Mutational analysis of a minibinder against a DUF922 protein

The target was a DUF922 domain-containing protein from Flavobacteriaceae.

Target sequence: MKYSIVFLCVFVSMISFSQERKEIMKDTVIPWNKSQKLKWKDFLGTLDPDIFAYALTSYKIDIIPESVAVDNNDNILNYKTLSVTANFYKKQSWSVSQDLNLLNHEQLHFDIAELFARKIRKRFSELKTIEEKRFSVYWNEYSKLWKDCRAFQKQYDIETNHGAKLDENKKWAENIGSLLEAFKEYACQKSNL

Starting binder sequence: DSDEAVAASLEAYEELRARLKEESGSDSDDAIYSFKVMEDLMSVLDESDDDDSGSGGRSSFYR

The predicted pose of the binder on its target:
């Protein structure tokens, strides 16, 4: 389906309204934190009857700042401030279970999002070092790594049978822990520790 | 197809830039772009090729 100019103009008009919506959503978004694990009480969403599951974790890797000024040459004015945050979305995440093994499985979905957030931070750091300023370049690199994250997430669910294979889930948890340590240089600053 | 969604999101960005330049009437003015809007657009584009059930994430599944 083609996206019309009219739809794109509507998106521009909504930029000024997005500030209010983002403030409302702040109470419902949890940034990844090494010292603060998810709890079932954080899953505020309503069961989706089209999804045959006991739980669903909704995560994103959000680019910060939320908006940027871009000049006529595709250059971001403050490109050096670009980073990402792995975020858990409470209202889009739900569970009908209180099982702790399942909670560990859902936590690892979030941990994998942080792993790929660290990969994006690394890539953005490399781009900043060569003074790359173009919005299209940063967006392309972000989008590729987001795609890789989604593929890695799918493989995690395939190999663990959505968390039902406890031994496989443990192996994945150990592997992700090692990968996070390998990328510790690209963790967020410790303002929330 | 995730590769197609990435390419389509860039095309949408370039169309938005061209439209904003026409409507503003100023080639020298910077434009403000929301990453949230871009993320949402890419999510919609990607969803048509892949039957993912979660917003940006993979759901747990039991029966």
């Amino acid at each position: 389906m083609k996206y019309s100019i009219v739809f794109l103009c509507v998106f521009v008009s909504m930029i000024s309204f997005s500030q209010e919506r983002k403030e409302i959503m702040k109470d419902t978004v949890i940034p990844w934190n090494k010292s603060q694990k998810l709890k079932w009480k954080d899953f505020l969403g309503t069961l989706d009857p089209d999804i045959f599951a006991y739980a669903l974790t909704s995560y994103k890797i959000d680019i910060i700042p939320e908006s940027v000024a871009v000049d006529n040459n595709d250059n971001i004015l403050n490109y050096k401030t670009l980073s990402v945050t792995a975020n858990f979305y409470k209202k889009q995440s739900w569970s009908v279970s209180q099982d702790l093994n399942l909670l560990n499985h859902e936590q690892l979905h979030f941990d994998i999002a942080e792993l790929f957030a660290r990969k994006i931070r690394k890539r953005f750091s490399e781009l900043k070092t060569i003074e790359e300023k173009r919005f299209s370049v940063y967006w392309n690199e972000y989008s590729k790594l987001w795609k890789d994250c989604r593929a890695f997430q799918k493989q995690y669910d395939i190999e663990t049978n959505h968390g039902a294979k406890l031994d496989e889930n443990k192996k994945w948890a150990e592997n992700i822990g090692s990968l996070l340590e390998a990328f510790k240089e690209y963790a967020c600053q410790k303002s929330n520790l | 197809d995730s590769d197609e969604a990435v390419a389509a999101s860039l095309e949408a960005y370039e169309e938005l830039r061209a439209r904003l330049k026409e409507e503003s009437g100023s080639d020298s003015d910077d434009a403000i772009y929301s990453f949230k809007v871009m993320e949402d657009l890419m999510s919609v584009l990607d969803e048509s090729d892949d039957d993912d059930s979660g917003s940006g994430g993979r759901s747990s599944f039991y029966r």

All structures and mutational effects were computed, not measured in experiments.

The first variant was D46E+S60D. Binder D46, in the second helix, formed a salt bridge with target R150, while S60, in the binder's C-terminal tail, only grazed the surface. The pair gave a predicted gain and became the working design. E46 kept the bridge and D60 settled against target A53. Either glutamate's longer reach or the added tail contact may have helped.

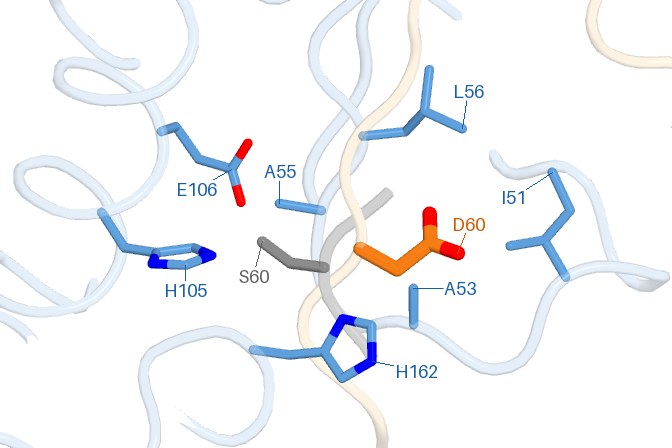
S60D near target A53 and H162, with the old side chain gray, the new one orange and target residues blue. Each close-up shows one of several predicted models, with close polar atoms joined by dashes; the text follows the consensus of the predictions, so the two can differ.

In Y13F+K36R+D51E, the original Y13 hydrogen-bonded to target D74 and touched F135, K36 lay against target E66, and D51 had no stable partner. The variant was expected to reduce affinity sharply. F13 lost both contacts, and R36 came close to target R21. The missing hydroxyl and repulsion between arginines were both plausible causes.

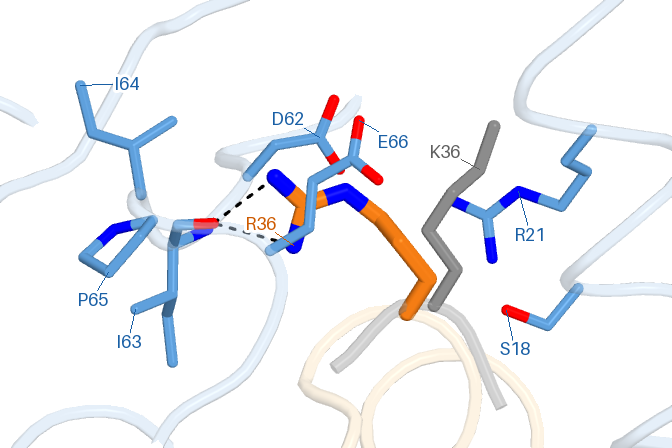
K36R near target R21, D62 and E66.

F61R+Y62R replaced two tail aromatics. F61 paired its backbone with target Y54 and lay against L102 and H162 to A164, while Y62 touched target F52 and H162. A large predicted loss followed. Both arginines found contacts, but the backbone pairing disappeared, suggesting that they supported this tail arrangement less well than the rings.

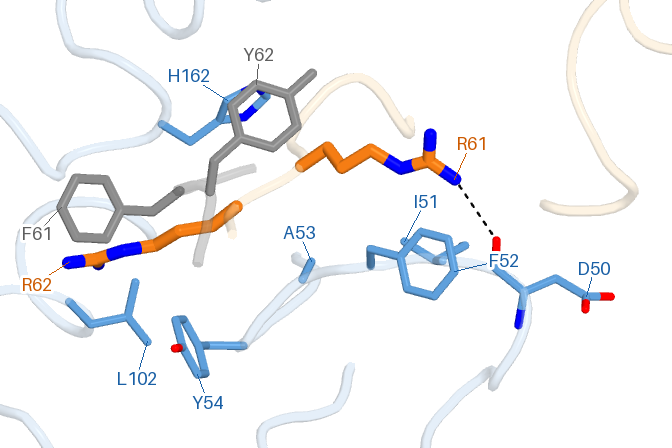
F61R+Y62R near target I51, Y54, L102 and H162.

D3E+A31M+R58L altered a salt bridge to target K147, a strand residue paired with target V70, and a contact with target L56, respectively. It was computed to be strongly unfavorable. The first two interactions survived, whereas L58 only brushed target H162. Weaker tail anchoring was one possible explanation.

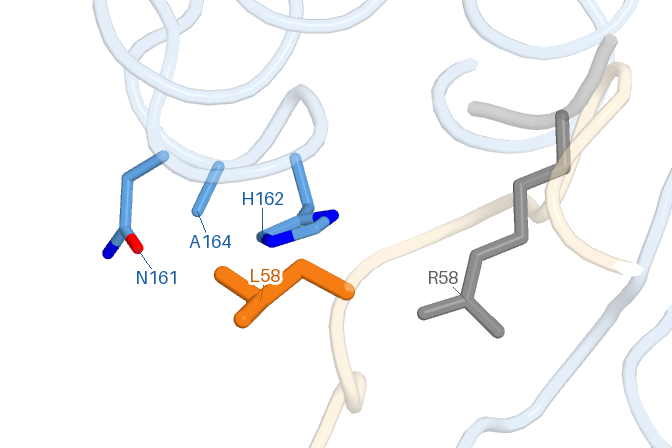
R58L near target N161, H162 and A164.

Y33V+E39R+F61T combined a change at F61 with two in the binder's body. Y33 rested on target V70 and F135, and E39 touched target W139 and Y142 beside the like-charged D62. Predicted binding was essentially unchanged. V33 kept its contacts and R39 formed a salt bridge with target D62, but T61 retained only a contact with target Y54. Better charge pairing may have offset the smaller tail footprint.

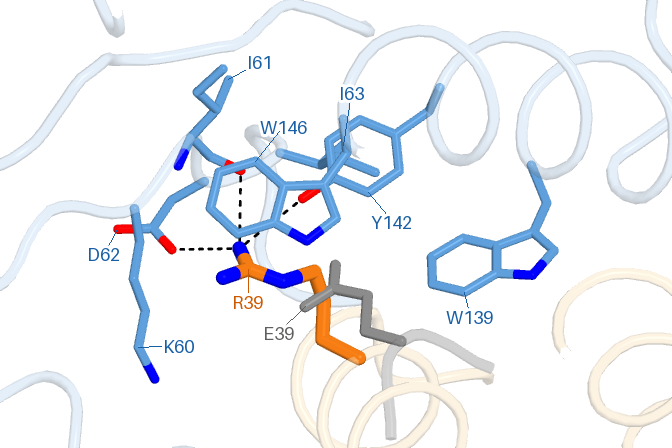
E39R near target D62, W139 and Y142.

In S55D+G57P, the serine had only skimmed target Y59 and K60, and the glycine had paired with the backbone of target Y59. The computed effect was neutral. In a shifted pose, P57 touched target Y54 and D55 hydrogen-bonded to target H105 and H109. The nearby target acids E106 and D157 may have cancelled any benefit.

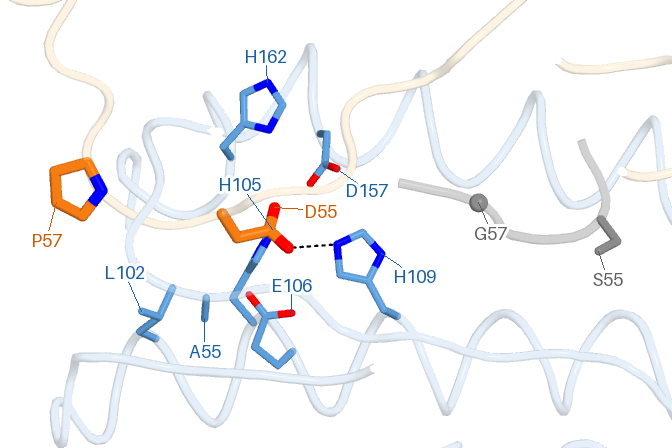
S55D+G57P near target H105, E106, H109 and D157.

R17F+D30E+F61D replaced R17, which hydrogen-bonded to the backbone of target N72, D30, which touched target D71 and L77, and the F61 ring beside target Y54. This variant was far less likely to bind, by the model. It could not be placed reliably on the target, so no contacts were available to explain the loss.

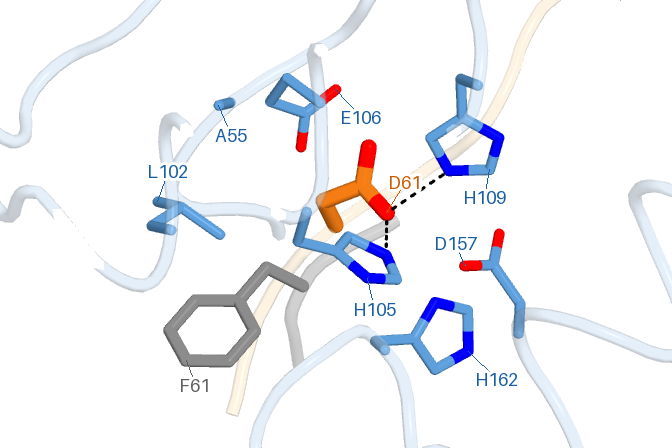
F61D with target L102, E106 and H162.

L10V+Y33I+G56R+Y62P spanned much of the binder. L10 lay against target S136, W139 and N140, Y33 against target V70 and F135, and Y62 against target F52 and H162, while G56 made only glancing contact. The set was predicted to boost binding and became the working design. V10 loosened its contacts, R56 reached target L56, and P62 met target Y54. I33 kept the tyrosine's partners, consistent with β-branched residues suiting strands, but no single mutation could be credited.

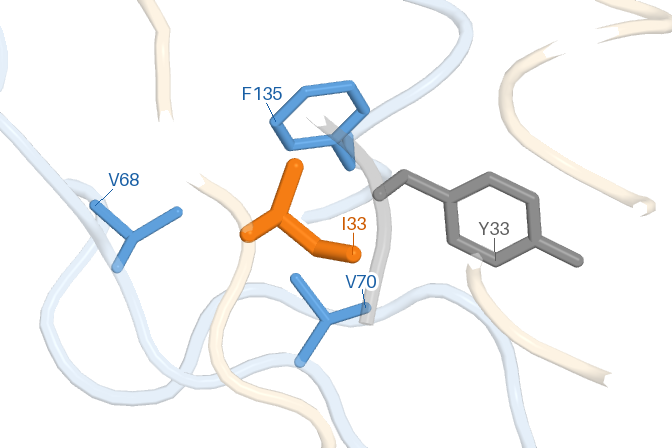
Y33I beside target V68, V70 and F135.

Before E14F+E39Y+S59E, binder E14 had no stable partner, E39 formed a salt bridge with target K60 near D62, and S59 touched target L102. The variant was expected to enhance affinity and was carried forward. F14 lay against target D74 and S136, while Y39 hydrogen-bonded to the backbone of target I63 and nestled against I63, W139 and Y142. E59 made no lasting contact. The gain probably came from added aromatic packing and removal of an acid beside target D62.

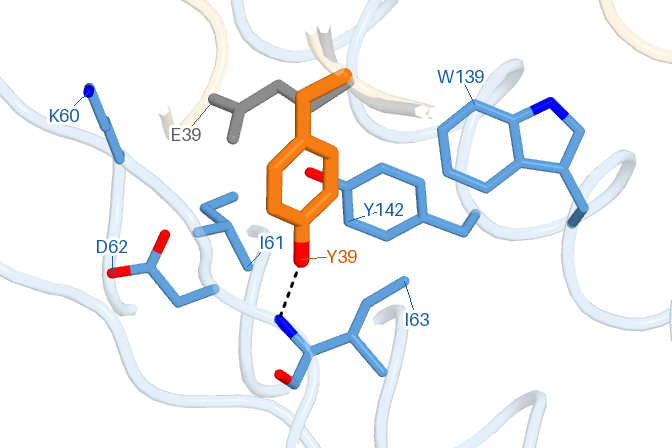
E39Y among target D62, I63, W139 and Y142.

S9Y+A31V changed a serine hydrogen-bonded to target W139 and an alanine paired with target V70. Predicted affinity stayed about level. V31 kept the backbone pairing and Y9 reached target S143 and K147. However, the pose shifted and binder F35 lost contact with target W139, suggesting an exchange of contacts with no net benefit.

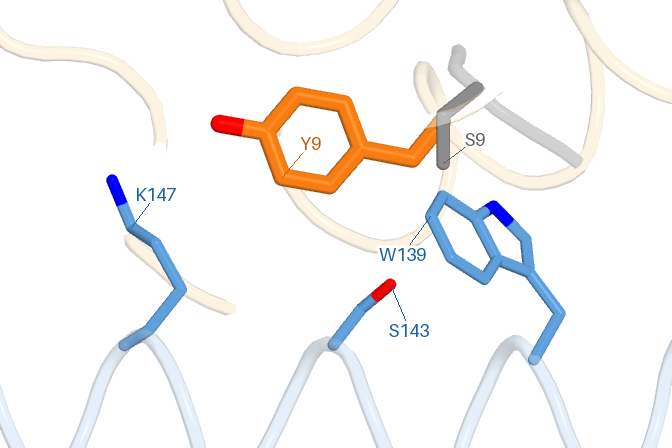
S9Y near target W139, S143 and K147.

Y13D+F14W+I32V+E59V changed both aromatics lying on target D74 and S136, along with I32, on target A69, and the unengaged E59. It was predicted to diminish binding greatly. Neither D13 nor W14 held a stable contact, and V32 only grazed the target strand. Repulsion between D13 and target D74 may have helped dislodge this part of the first helix.

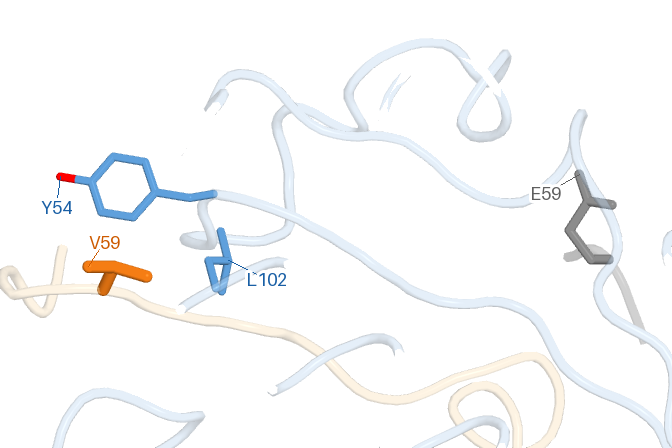
E59V with target Y54 and L102.

In Y13I+I32M+D60R, the original Y13 touched target D74, F135 and S136, I32 touched target A69, and D60 had no stable partner. The result was a large predicted loss. M32 spread across target S67 to A69 and R60 reached target A53 and H162, but I13 merely brushed target F135. The added contacts apparently could not replace the tyrosine's packing and hydrogen bond.

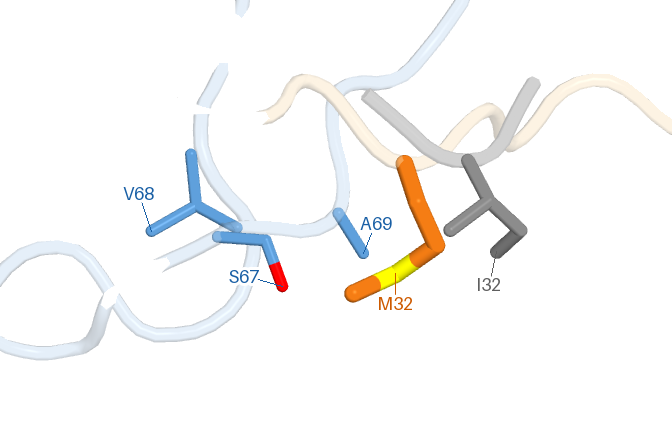
I32M beside target S67, V68 and A69.

D29E+F61R+R63H involved little existing contact, since D29 skimmed target N72 and neither F61 nor R63 was stably engaged in this working design. The model indicated no appreciable change. R61 touched target Y54, while the other two residues stayed peripheral. Arginine may have been tolerated here because F61 no longer anchored the tail.

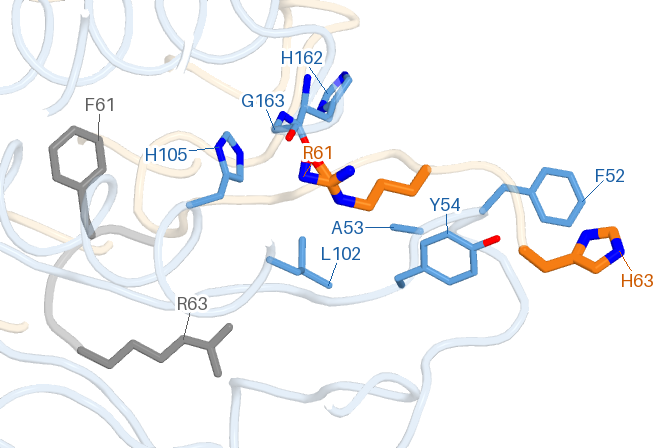
F61R+R63H near target F52, Y54 and H162.

M38Y+Y39Q replaced the methionine on target F135 and W139 and the tyrosine on target I63, W139 and Y142. The pair was computed to be highly unfavorable. Y38 kept the same partners, and Q39 hydrogen-bonded to target I61, D62 and Y142 but lost I63. Polar bonds may have been a poor substitute for the ring, or Y38 may have been too bulky.

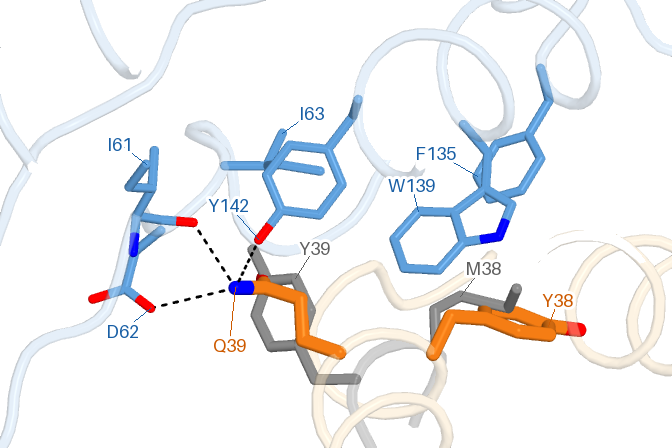
M38Y+Y39Q near target I63, F135, W139 and Y142.

Of the residues replaced in E15R+R56Y+E59R+P62R, only R56 was engaged, through a salt bridge to target E106 and a hydrogen bond to target H109. Expected affinity hardly moved. The pose shifted and none of the new residues held a contact, suggesting that the R56 interactions were dispensable.

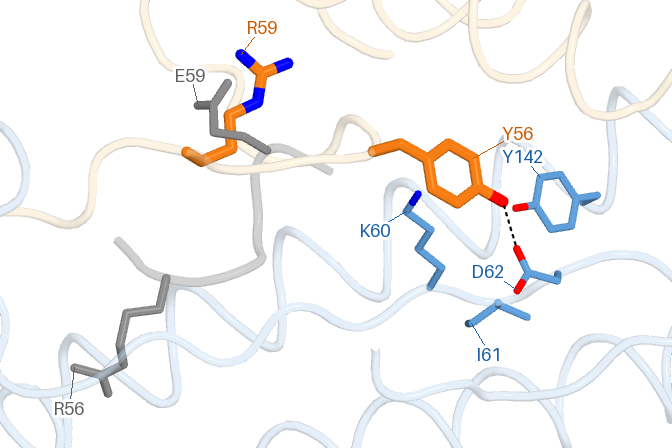
R56Y+E59R with target K60, D62 and Y142.

R58Q+P62Q changed two tail residues that by then lacked stable partners. Neither a gain nor a loss was predicted. In a shifted pose, Q58 grazed target T57 to Y59 and Q62 touched target H162, contacts that were probably too peripheral to matter.

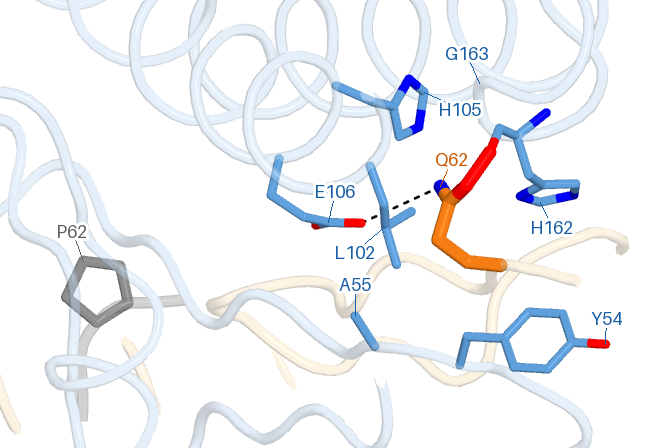
P62Q near target Y54 and H162.

E11A+D29E+F35L combined two largely unengaged positions with F35, which sat among target I63, E66, V68, L82, F135 and W139. The variant was about as likely to bind as the working design, by the model. L35 lost target V68 and L82 but kept the others, including the backbone pairing with E66. A smaller hydrophobic residue therefore seemed adequate, although the pose shifted.

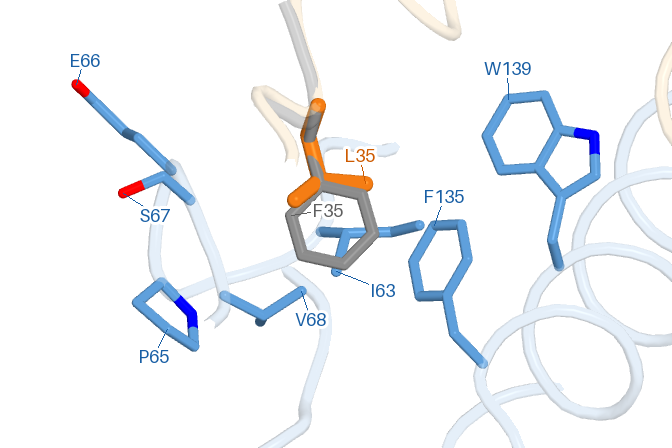
F35L among target I63, E66, F135 and W139.

In V10I+D60E+R63M, the valine had lightly touched target S136, W139 and N140, and the two tail residues had no stable partners. The computed outcome was again neutral. As the pose shifted, I10 met target N140 and M63 met target Y54, apparently adding little.

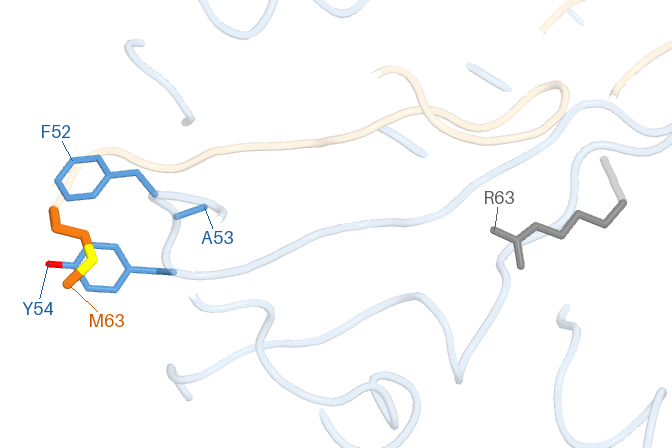
R63M near target F52, A53 and Y54.

The best design overall was the one reached with E14F+E39Y+S59E. It carried L10V+E14F+Y33I+E39Y+D46E+G56R+S59E+S60D+Y62P, had a confidently modelled interface, and showed a large predicted gain over the start.

Final binder sequence: DSDEAVAASVEAYFELRARLKEESGSDSDDAIISFKVMYDLMSVLEESDDDDSGSRGREDFPR

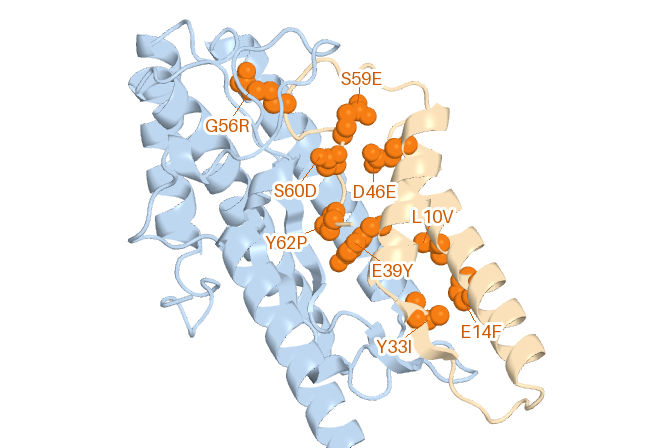
The final complex, with the target pale blue, the binder pale orange and side chains that differ from the start as orange spheres.

The predictions favored a binder that paired its strand at positions 31 to 33 with target V68 and V70 and covered target I63, F135, W139 and Y142 with hydrophobic side chains. Suitable binder residues were a β-branched one at 33, phenylalanine or leucine at 35, methionine at 38 and 42, and tyrosine at 39, with an acid at 46 facing target R150. In the first helix, the favored residues were tyrosine at 13, hydrogen-bonded to target D74, and phenylalanine at 14. Because mutations were always combined, these preferences remained inferences.

The predictions argued against replacing binder Y13, as every variant that did so fared much worse, and against the M38Y+Y39Q pair. They also suggested avoiding like charges near target R21, D62 and D74. The tail called for caution while its aromatics were anchored near target Y54 and H162, but once those contacts had lapsed it tolerated varied side chains.